Biochemist: The target is ATP synthase subunit delta from Bacteroidota: MNQSKIAVRYAKAFFEVARDQHLLDVAKTDMEKVAGACRQSDFKLLLESPVVKTSRKKAILQQIFQNTLNNLTIKFLVMLAHNKREVYLPDIARDFIQQYFDDKGIKAAKVVTASKLDTKTQDRLEQVIAEMFKTELELTTETNPEIKGGFIIRVGDQQIDASVSSKLKRIKRQFMDTTI

The starting design is a 66-residue minibinder: NPRLEAQLEYFRPFNRALRFLRRAARRVREEGATPANRAELRLAKRIFRKQDRRFDEMVKEQQKKQ

The predicted pose of the binder on its target:
């Protein structure tokens, strides 16, 4: 019932240690690599299998990541396995990355379109949304062919209506003209 | 991440043994402990134990290549 709070606590603890050691940017990059690993079935198999002893899971984490992650991050992962908290690792990585963006004042923005955005349109959207919110953005894109009409923009928990900015309306019109 | 994928691939024999063991155990649980299912589980356990014993050797061999 409180499993999301457990992941948040571990993510916060690692965030504070990384900040104190001046390694926040490195730890954020490392957590992105960890999140990617958690999506791979071979990695999930190694961590989730109860027949794999805790000592083996610790050795696996050390060996797999030794030349990929900072040593601080590896020690954190090994500690999670030692405490049998490796099940929370996907959530911990996600929560750390969110806390990093909150700390830096960077807002996450997501754009869902019917067809793939080119790089130029993505850059322009990022610039316009950043100007609207007076903040830096981490923009991600997603394609959903079932979307009818333009694109959907979410910033944090808010969905943006393209009508709120003439610059957004122009970009939407240009996108619709190339896809219709 | 090519480096992560290469590391995971290097441990593929261990992962293969683990998948076999998981499947054999599931079959006994879901289909019952027939003589064939018991024999398969015994084989899967033997293969996994062999790969688990070799784990430290596999790590040392990979570190020498690096």
């Amino acid at each position: 019932m409180n499993q999301s709070k457990i992941a948040v606590r571990y993510a916060k603890a690692f965030f504070e240690v990384a900040r104190d050691q001046h390694l926040l940017d490195v730890a954020k990059t490392d957590m992105e690599k960890v999140a990617g690993a958690c999506r791979q079935s071979d990695f999930k198999l190694l961590l989730e299998s109860p027949v794999v002893k805790t000592s083996r899971k610790k050795a696996i984490l050390q060996q797999i990541f030794q030349n990929t992650l900072n040593n601080l991050t590896i020690k954190f992962l090994v500690m999670l396995a030692h405490n049998k908290r490796e099940v929370y690792l996907p959530d911990i990585a996600r929560d750390f990355i969110q806390q990093y963006f909150d700390d830096k004042g960077i807002k996450a923005a997501k754009v869902v379109t019917a067809s793939k955005l080119d790089t130029k349109t993505q850059d322009r959207l990022e610039q316009v949304i950043a100007e609207m919110f007076k903040t830096e953005l981490e923009l991600t894109t997603e394609t959903n062919p079932e979307i009818k009409g333009g694109f959907i923009i979410r910033v944090g928990d808010q969905q943006i209506d393209a009508s709120v900015s003439s610059k957004l309306k122009r970009i939407k019109r240009q996108f619709m003209d190339t896809t219709i | 991440n090519p480096r992560l994928e290469a590391q995971l691939e290097y441990f593929r024999p261990f992962n293969r043994a683990l998948r076999f063991l998981r499947r054999a155990a599931r079959r006994v649980r879901e289909e019952g402990a027939t003589p064939a299912n018991r024999a398969e589980l015994r084989l899967a356990k033997r293969i996994f134990r062999k790969q688990d014993r070799r784990f430290d050797e596999m790590v040392k061999e990979q570190q020498k290549k690096q």

Where do they meet?

Structural biologist: The binder's two helices cover a hydrophobic surface that includes target Phe43, Leu45, Leu46, Val52, Ile60 and Ile64. Target Asp42 and Arg56 offer salt bridges, and target Gln63 and Asn67 offer hydrogen bonds. All structures and binding effects here are computed, not measured. Residues are the binder's unless we assign them to the target.

Biochemist: Should I expect phenylalanine in place of Leu8, with asparagine in place of Gln63, to boost binding?

Structural biologist: Yes, a large boost is predicted. On the first helix, Phe8 keeps leucine's contacts with target Phe43 and Ile64 and adds target Ala37 and Gln40. On the second, Asn63 retains the hydrogen bond to target Gln63 and also reaches target Gln66. Broader packing or extra hydrogen bonding could be responsible. This mutant becomes the incumbent, the design we build on.

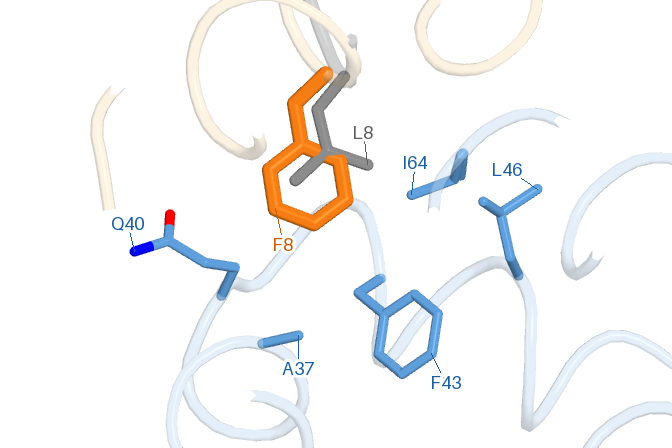
Phenylalanine (orange) in place of Leu8 (gray), with target Ala37, Gln40, Phe43 and Ile64 (blue). Each close-up shows one of several predicted models, with close polar atoms joined by dashes; only those that persist from model to model count as bonds in the text.

Biochemist: Does the mutant with methionine in place of Phe11 and glutamine in place of Asn63 outperform the incumbent?

Structural biologist: No, it is predicted to underperform badly, with no reliable placement on the target. Phe11 rests against target Gln63, which Asn63 also engages. The starting design docks with glutamine at 63, so I suspect the lost ring.

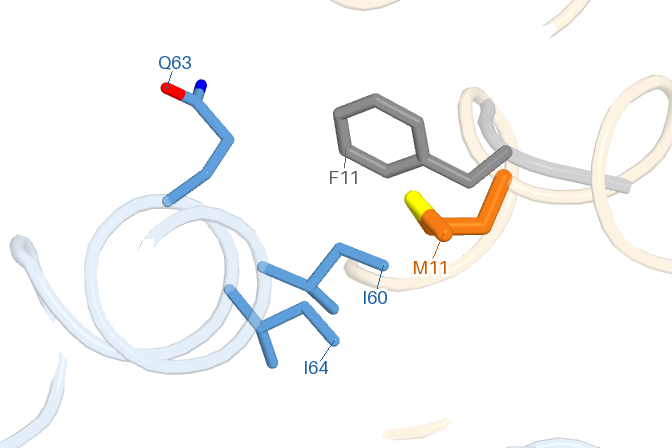
Methionine in place of Phe11, with target Ile60, Gln63 and Ile64.

Biochemist: Do glutamine in place of Phe8, serine in place of Phe55 and tyrosine in place of Asn63 impair predicted binding?

Structural biologist: Yes, severely, and no convincing complex emerges. Phe8 covers target Phe43 and Ile64, while Phe55 lies against target Arg56, Ala59 and Ile60. Polar replacements probably strip packing from both helices, and tyrosine may disrupt the hydrogen bonds at 63.

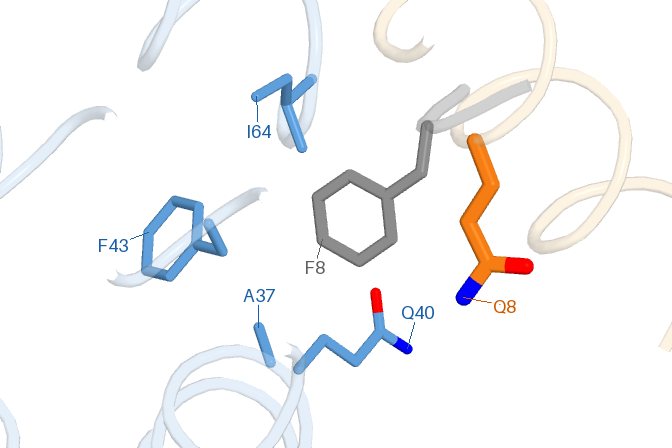
Glutamine in place of Phe8, with target Ala37, Gln40, Phe43 and Ile64.

Biochemist: Should I expect a boost from glutamine in place of Arg22 and glutamate in place of Asp56?

Structural biologist: No, expect essentially no change. Arg22 touches target Leu45 and pairs with target Glu48; Gln22 instead hydrogen-bonds to target Ser49 and touches target Val51. Glu56 preserves the salt bridge to target Arg56. The exchanges seem to balance, and the incumbent stays.

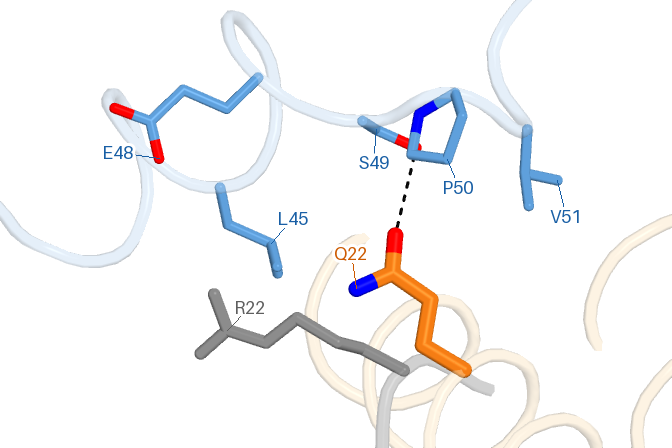
Glutamine in place of Arg22, with target Leu45, Glu48, Ser49 and Val51.

Biochemist: Is it correct that the mutant with arginine in place of Phe14 and tryptophan in place of Asp52 beats the incumbent?

Structural biologist: No, it is predicted to fall far behind, without a dependable binding mode. Arginine brings charge where Phe14 meets target Leu46 and Ile60, and tryptophan cannot reproduce Asp52's salt bridge to target Arg56. Either could be costly.

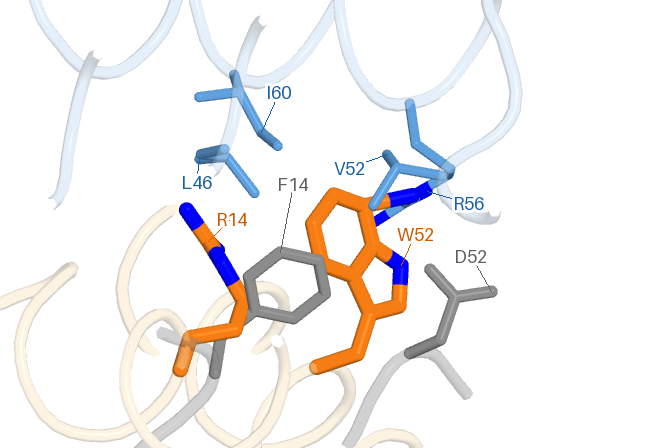
Tryptophan in place of Asp52 and arginine in place of Phe14, with target Leu46, Arg56 and Ile60.

Biochemist: Does glutamine in place of Asp52 impair predicted binding?

Structural biologist: No, modelled binding improves. The salt bridge to target Arg56 gives way to a neutral side chain that both hydrogen-bonds to it and lies against it. Elsewhere, Phe11 gains target Ile60, while Phe8 loses target Ile64. A charge at 52 appears dispensable here, and Gln52 joins the incumbent.

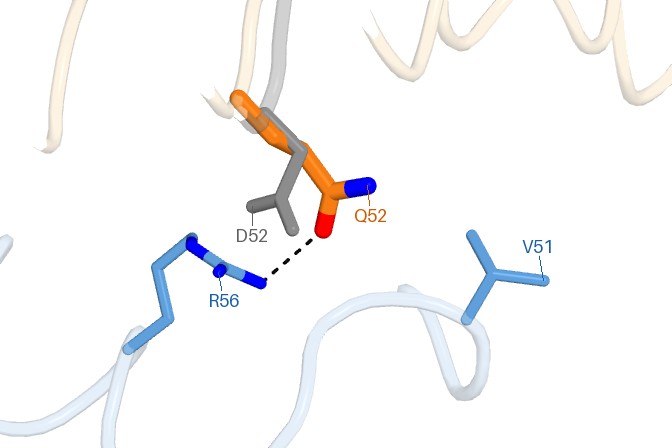
Glutamine in place of Asp52, with target Val51 and Arg56.

Biochemist: Should I expect stronger binding with phenylalanine in place of Gln7, tryptophan in place of Phe14 and threonine in place of Arg22?

Structural biologist: No, expect a steep decline, with the binder's position unresolved. Phenylalanine cannot make Gln7's hydrogen bond to target Gln63, and tryptophan may crowd target Leu46 and Val52. Arg22 only grazes target Leu45 in this incumbent, making it a weaker suspect.

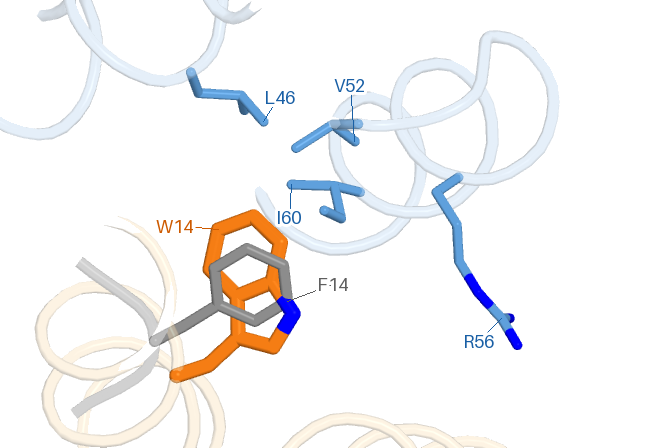
Tryptophan in place of Phe14, with target Leu46, Val52, Arg56 and Ile60.

Biochemist: Does the mutant with tyrosine in place of Leu18 and lysine in place of Arg53 outperform the incumbent?

Structural biologist: No, it fares far worse in the prediction and finds no clear docking position. Leu18 nestles among target Leu45, Leu46, Ser49 and Val52, whereas Arg53 has no consistent partner. The bulkier, more polar tyrosine is the likelier cause.

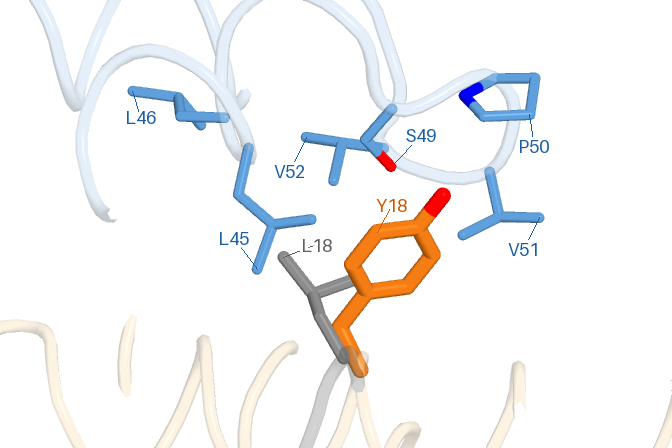
Tyrosine in place of Leu18, with target Leu45, Leu46, Ser49 and Val52.

Biochemist: Do tyrosines in place of Leu4, Leu18 and Met58 impair predicted binding?

Structural biologist: Yes, greatly, leaving no trustworthy complex. Besides Leu18's patch, this touches Leu4's seat on target Ile64, Phe65 and Thr68, and Met58's on target Gln63. Rigid rings may fit these spaces poorly, but their effects cannot be separated.

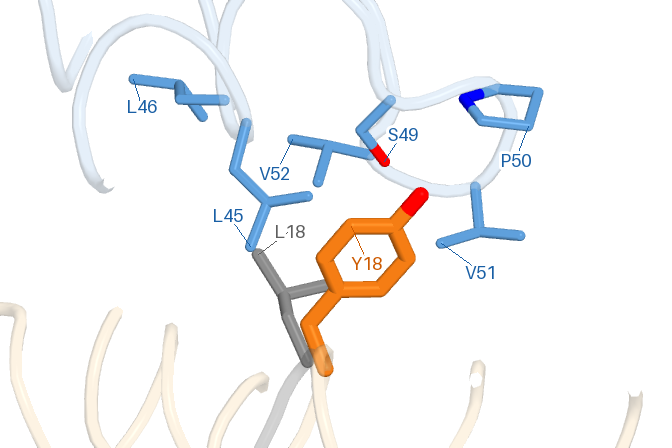
Tyrosine in place of Leu18, with target Leu45, Leu46 and Ser49 through Val52.

Biochemist: Should I expect methionine in place of Asn1 to boost binding?

Structural biologist: No, expect a large decline and an uncertain placement. Asn1, at the chain's tip, merely brushes target Lys33 and Thr68. The contacts do not explain this result.

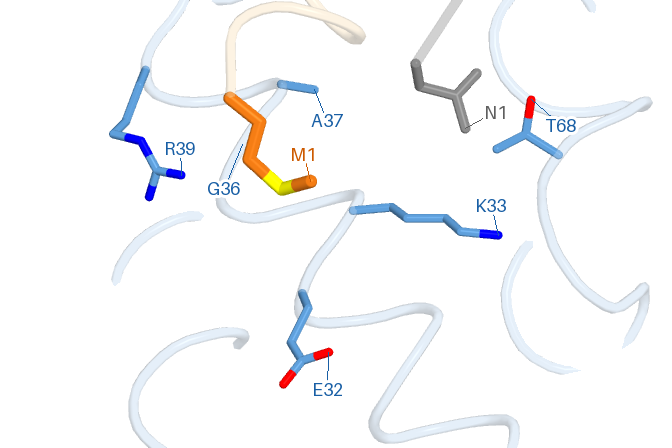
Methionine in place of Asn1, overlaid on the earlier design's pose, with target Lys33 and Thr68.

Biochemist: Is it correct that phenylalanine in place of Asn15, isoleucine in place of Ala25 and aspartate in place of Gln52 together beat the incumbent?

Structural biologist: Correct, this mutant is predicted to bind better and becomes the incumbent. Asn15 touches target Asp42, Leu45 and Leu46; Phe15 keeps the first and trades the leucines for target Ile64. Ile25 just skims target Val51, Asp52 restores the salt bridge to target Arg56, and Arg19 gains a hydrogen bond to target Ser41. Since aspartate trails glutamine when compared alone, the gain plausibly comes from the new hydrophobic residues, though neither is isolated.

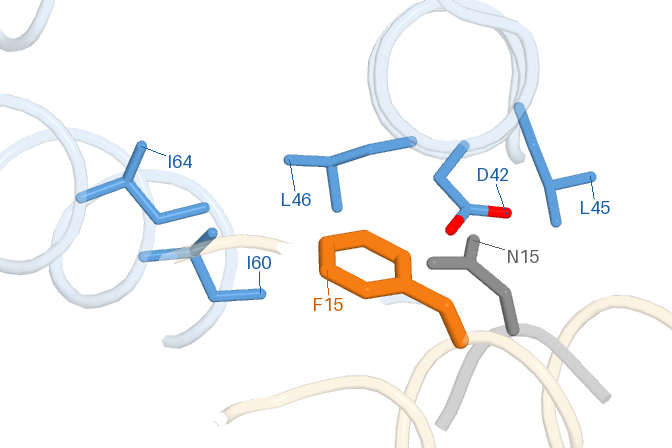
Phenylalanine in place of Asn15, with target Asp42, Leu45, Leu46 and Ile64.

Biochemist: Do lysine in place of Gln7, glutamine in place of Phe8 and alanine in place of Leu21 impair predicted binding?

Structural biologist: Yes, heavily. Lys7 still touches target Ile64 but loses the hydrogen bond to target Gln63's backbone. Gln8 hydrogen-bonds to target Gln40 but abandons target Phe43 and Ile64, and Ala21 gives up a faint contact with target Val51. The new polar bond probably cannot repay these losses.

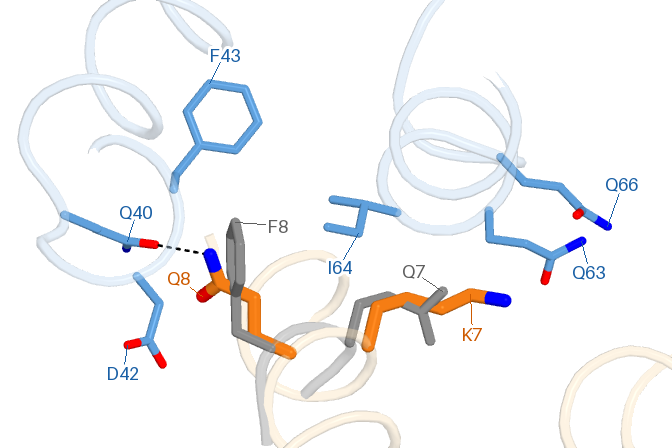
Glutamine in place of Phe8 and lysine in place of Gln7, with target Gln40, Phe43, Gln63 and Ile64.

Biochemist: Should I expect a boost from leucine in place of Phe8?

Structural biologist: No, expect about the same binding. Leu8 keeps target Gln40 but loses target Phe43 and Ile64, while Leu4 picks up target Ala37. The ring seems unnecessary in this background, although the incumbent retains it.

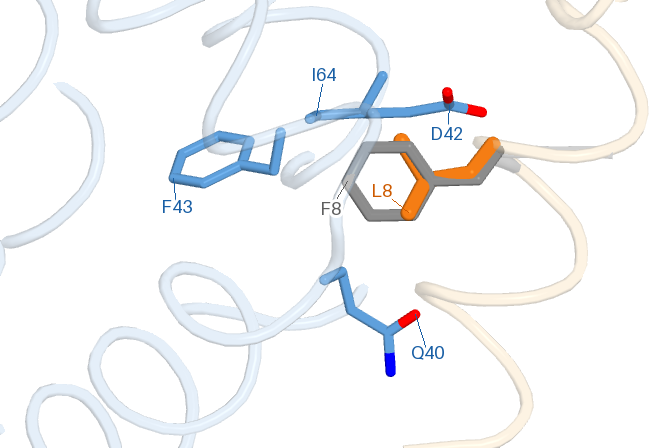
Leucine in place of Phe8, with target Gln40, Phe43 and Ile64.

Biochemist: Does the mutant with isoleucine in place of Phe14 and tyrosines in place of Leu18 and Asp52 outperform the incumbent?

Structural biologist: No, it is predicted to do far worse, with no settled arrangement. It removes the ring lying against target Arg56 and Ile60, enlarges the residue facing target Leu45 and Val52, and sacrifices Asp52's salt bridge. Any of these might contribute.

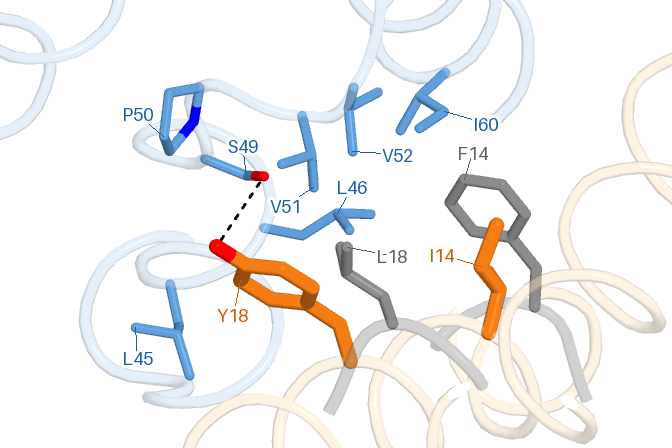
Tyrosine in place of Leu18 and isoleucine in place of Phe14, with target Leu45, Val52 and Ile60.

Biochemist: Do histidine in place of Phe15, tyrosine in place of Leu18 and glutamate in place of Gln51 impair predicted binding?

Structural biologist: Yes, sharply, and the binder shifts. His15 meets target Leu45 instead of target Asp42 and Ile64, Tyr18 moves onto target Pro50 and Val51, and position 51 still lacks a stable partner. Arg3 and Leu4 lose contacts too, suggesting that the disturbance spreads along the first helix.

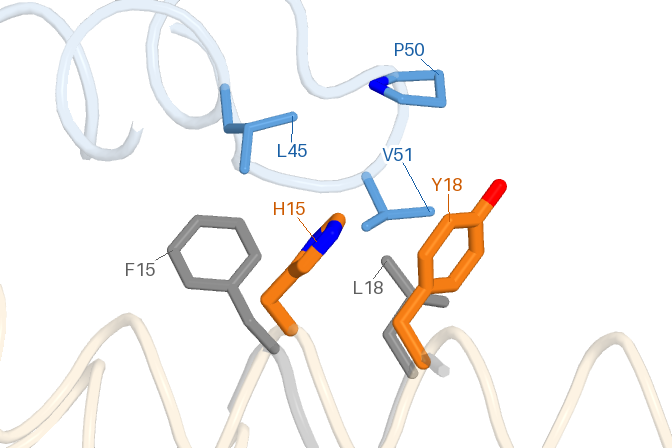
Tyrosine in place of Leu18 and histidine in place of Phe15, with the old binder overlaid on the new pose beside target Leu45, Pro50 and Val51.

Biochemist: Should I expect leucine in place of Phe8, with tyrosine in place of Leu18, to boost binding?

Structural biologist: No, expect a decline. Leu8 here keeps Phe8's partners and adds target Ala37. Tyr18 adds target Leu46 and Val51, plus a hydrogen bond to target Ser49. Because Leu8 alone is neutral, tyrosine is the probable liability, though its richer contacts do not reveal why.

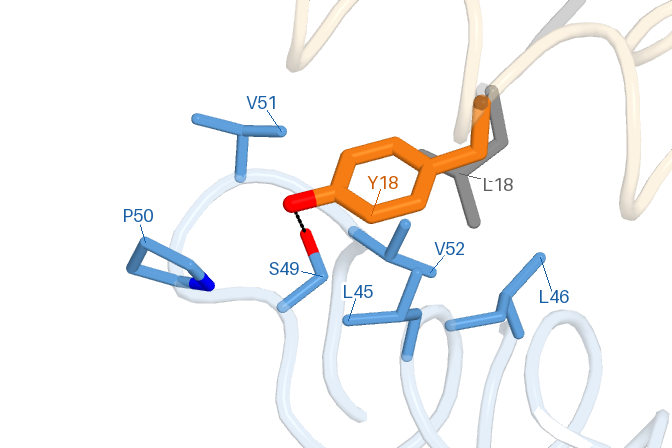
Tyrosine in place of Leu18, with target Leu45, Leu46, Ser49, Val51 and Val52.

Biochemist: Which design is best overall?

Structural biologist: The incumbent carrying Phe8, Phe15, Ile25 and Asn63, whose interface is confidently modelled. It is predicted to bind far better than the start: NPRLEAQFEYFRPFFRALRFLRRAIRRVREEGATPANRAELRLAKRIFRKQDRRFDEMVKEQNKKQ

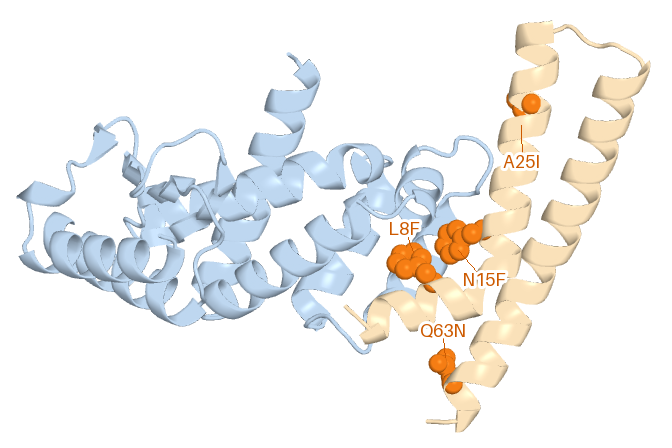
The final complex, with the target pale blue, the binder pale orange and side chains that differ from the start as orange spheres.

Biochemist: What does this target want from a binder?

Structural biologist: The predictions favor a hydrophobic face built from Leu4, Leu18 and phenylalanines at 11, 14, 15 and 55, with phenylalanine or leucine at 8. Around it, they favor polar partners: Arg19 for target Asp42, Gln7 and Asn63 for target Gln63, and, for target Arg56, an acid at 56 with aspartate or glutamine at 52.

They disfavor tyrosine at 18 and, for unclear reasons, methionine at 1. Mutants with glutamine at 8, large aromatics at 52 or replacements for Phe11, Phe14 or Phe55 also fare poorly, though always alongside other mutations. Above all, the predictions favor keeping the target's hydrophobic surface covered with well-fitting nonpolar side chains, and extra contacts alone do not ensure a gain.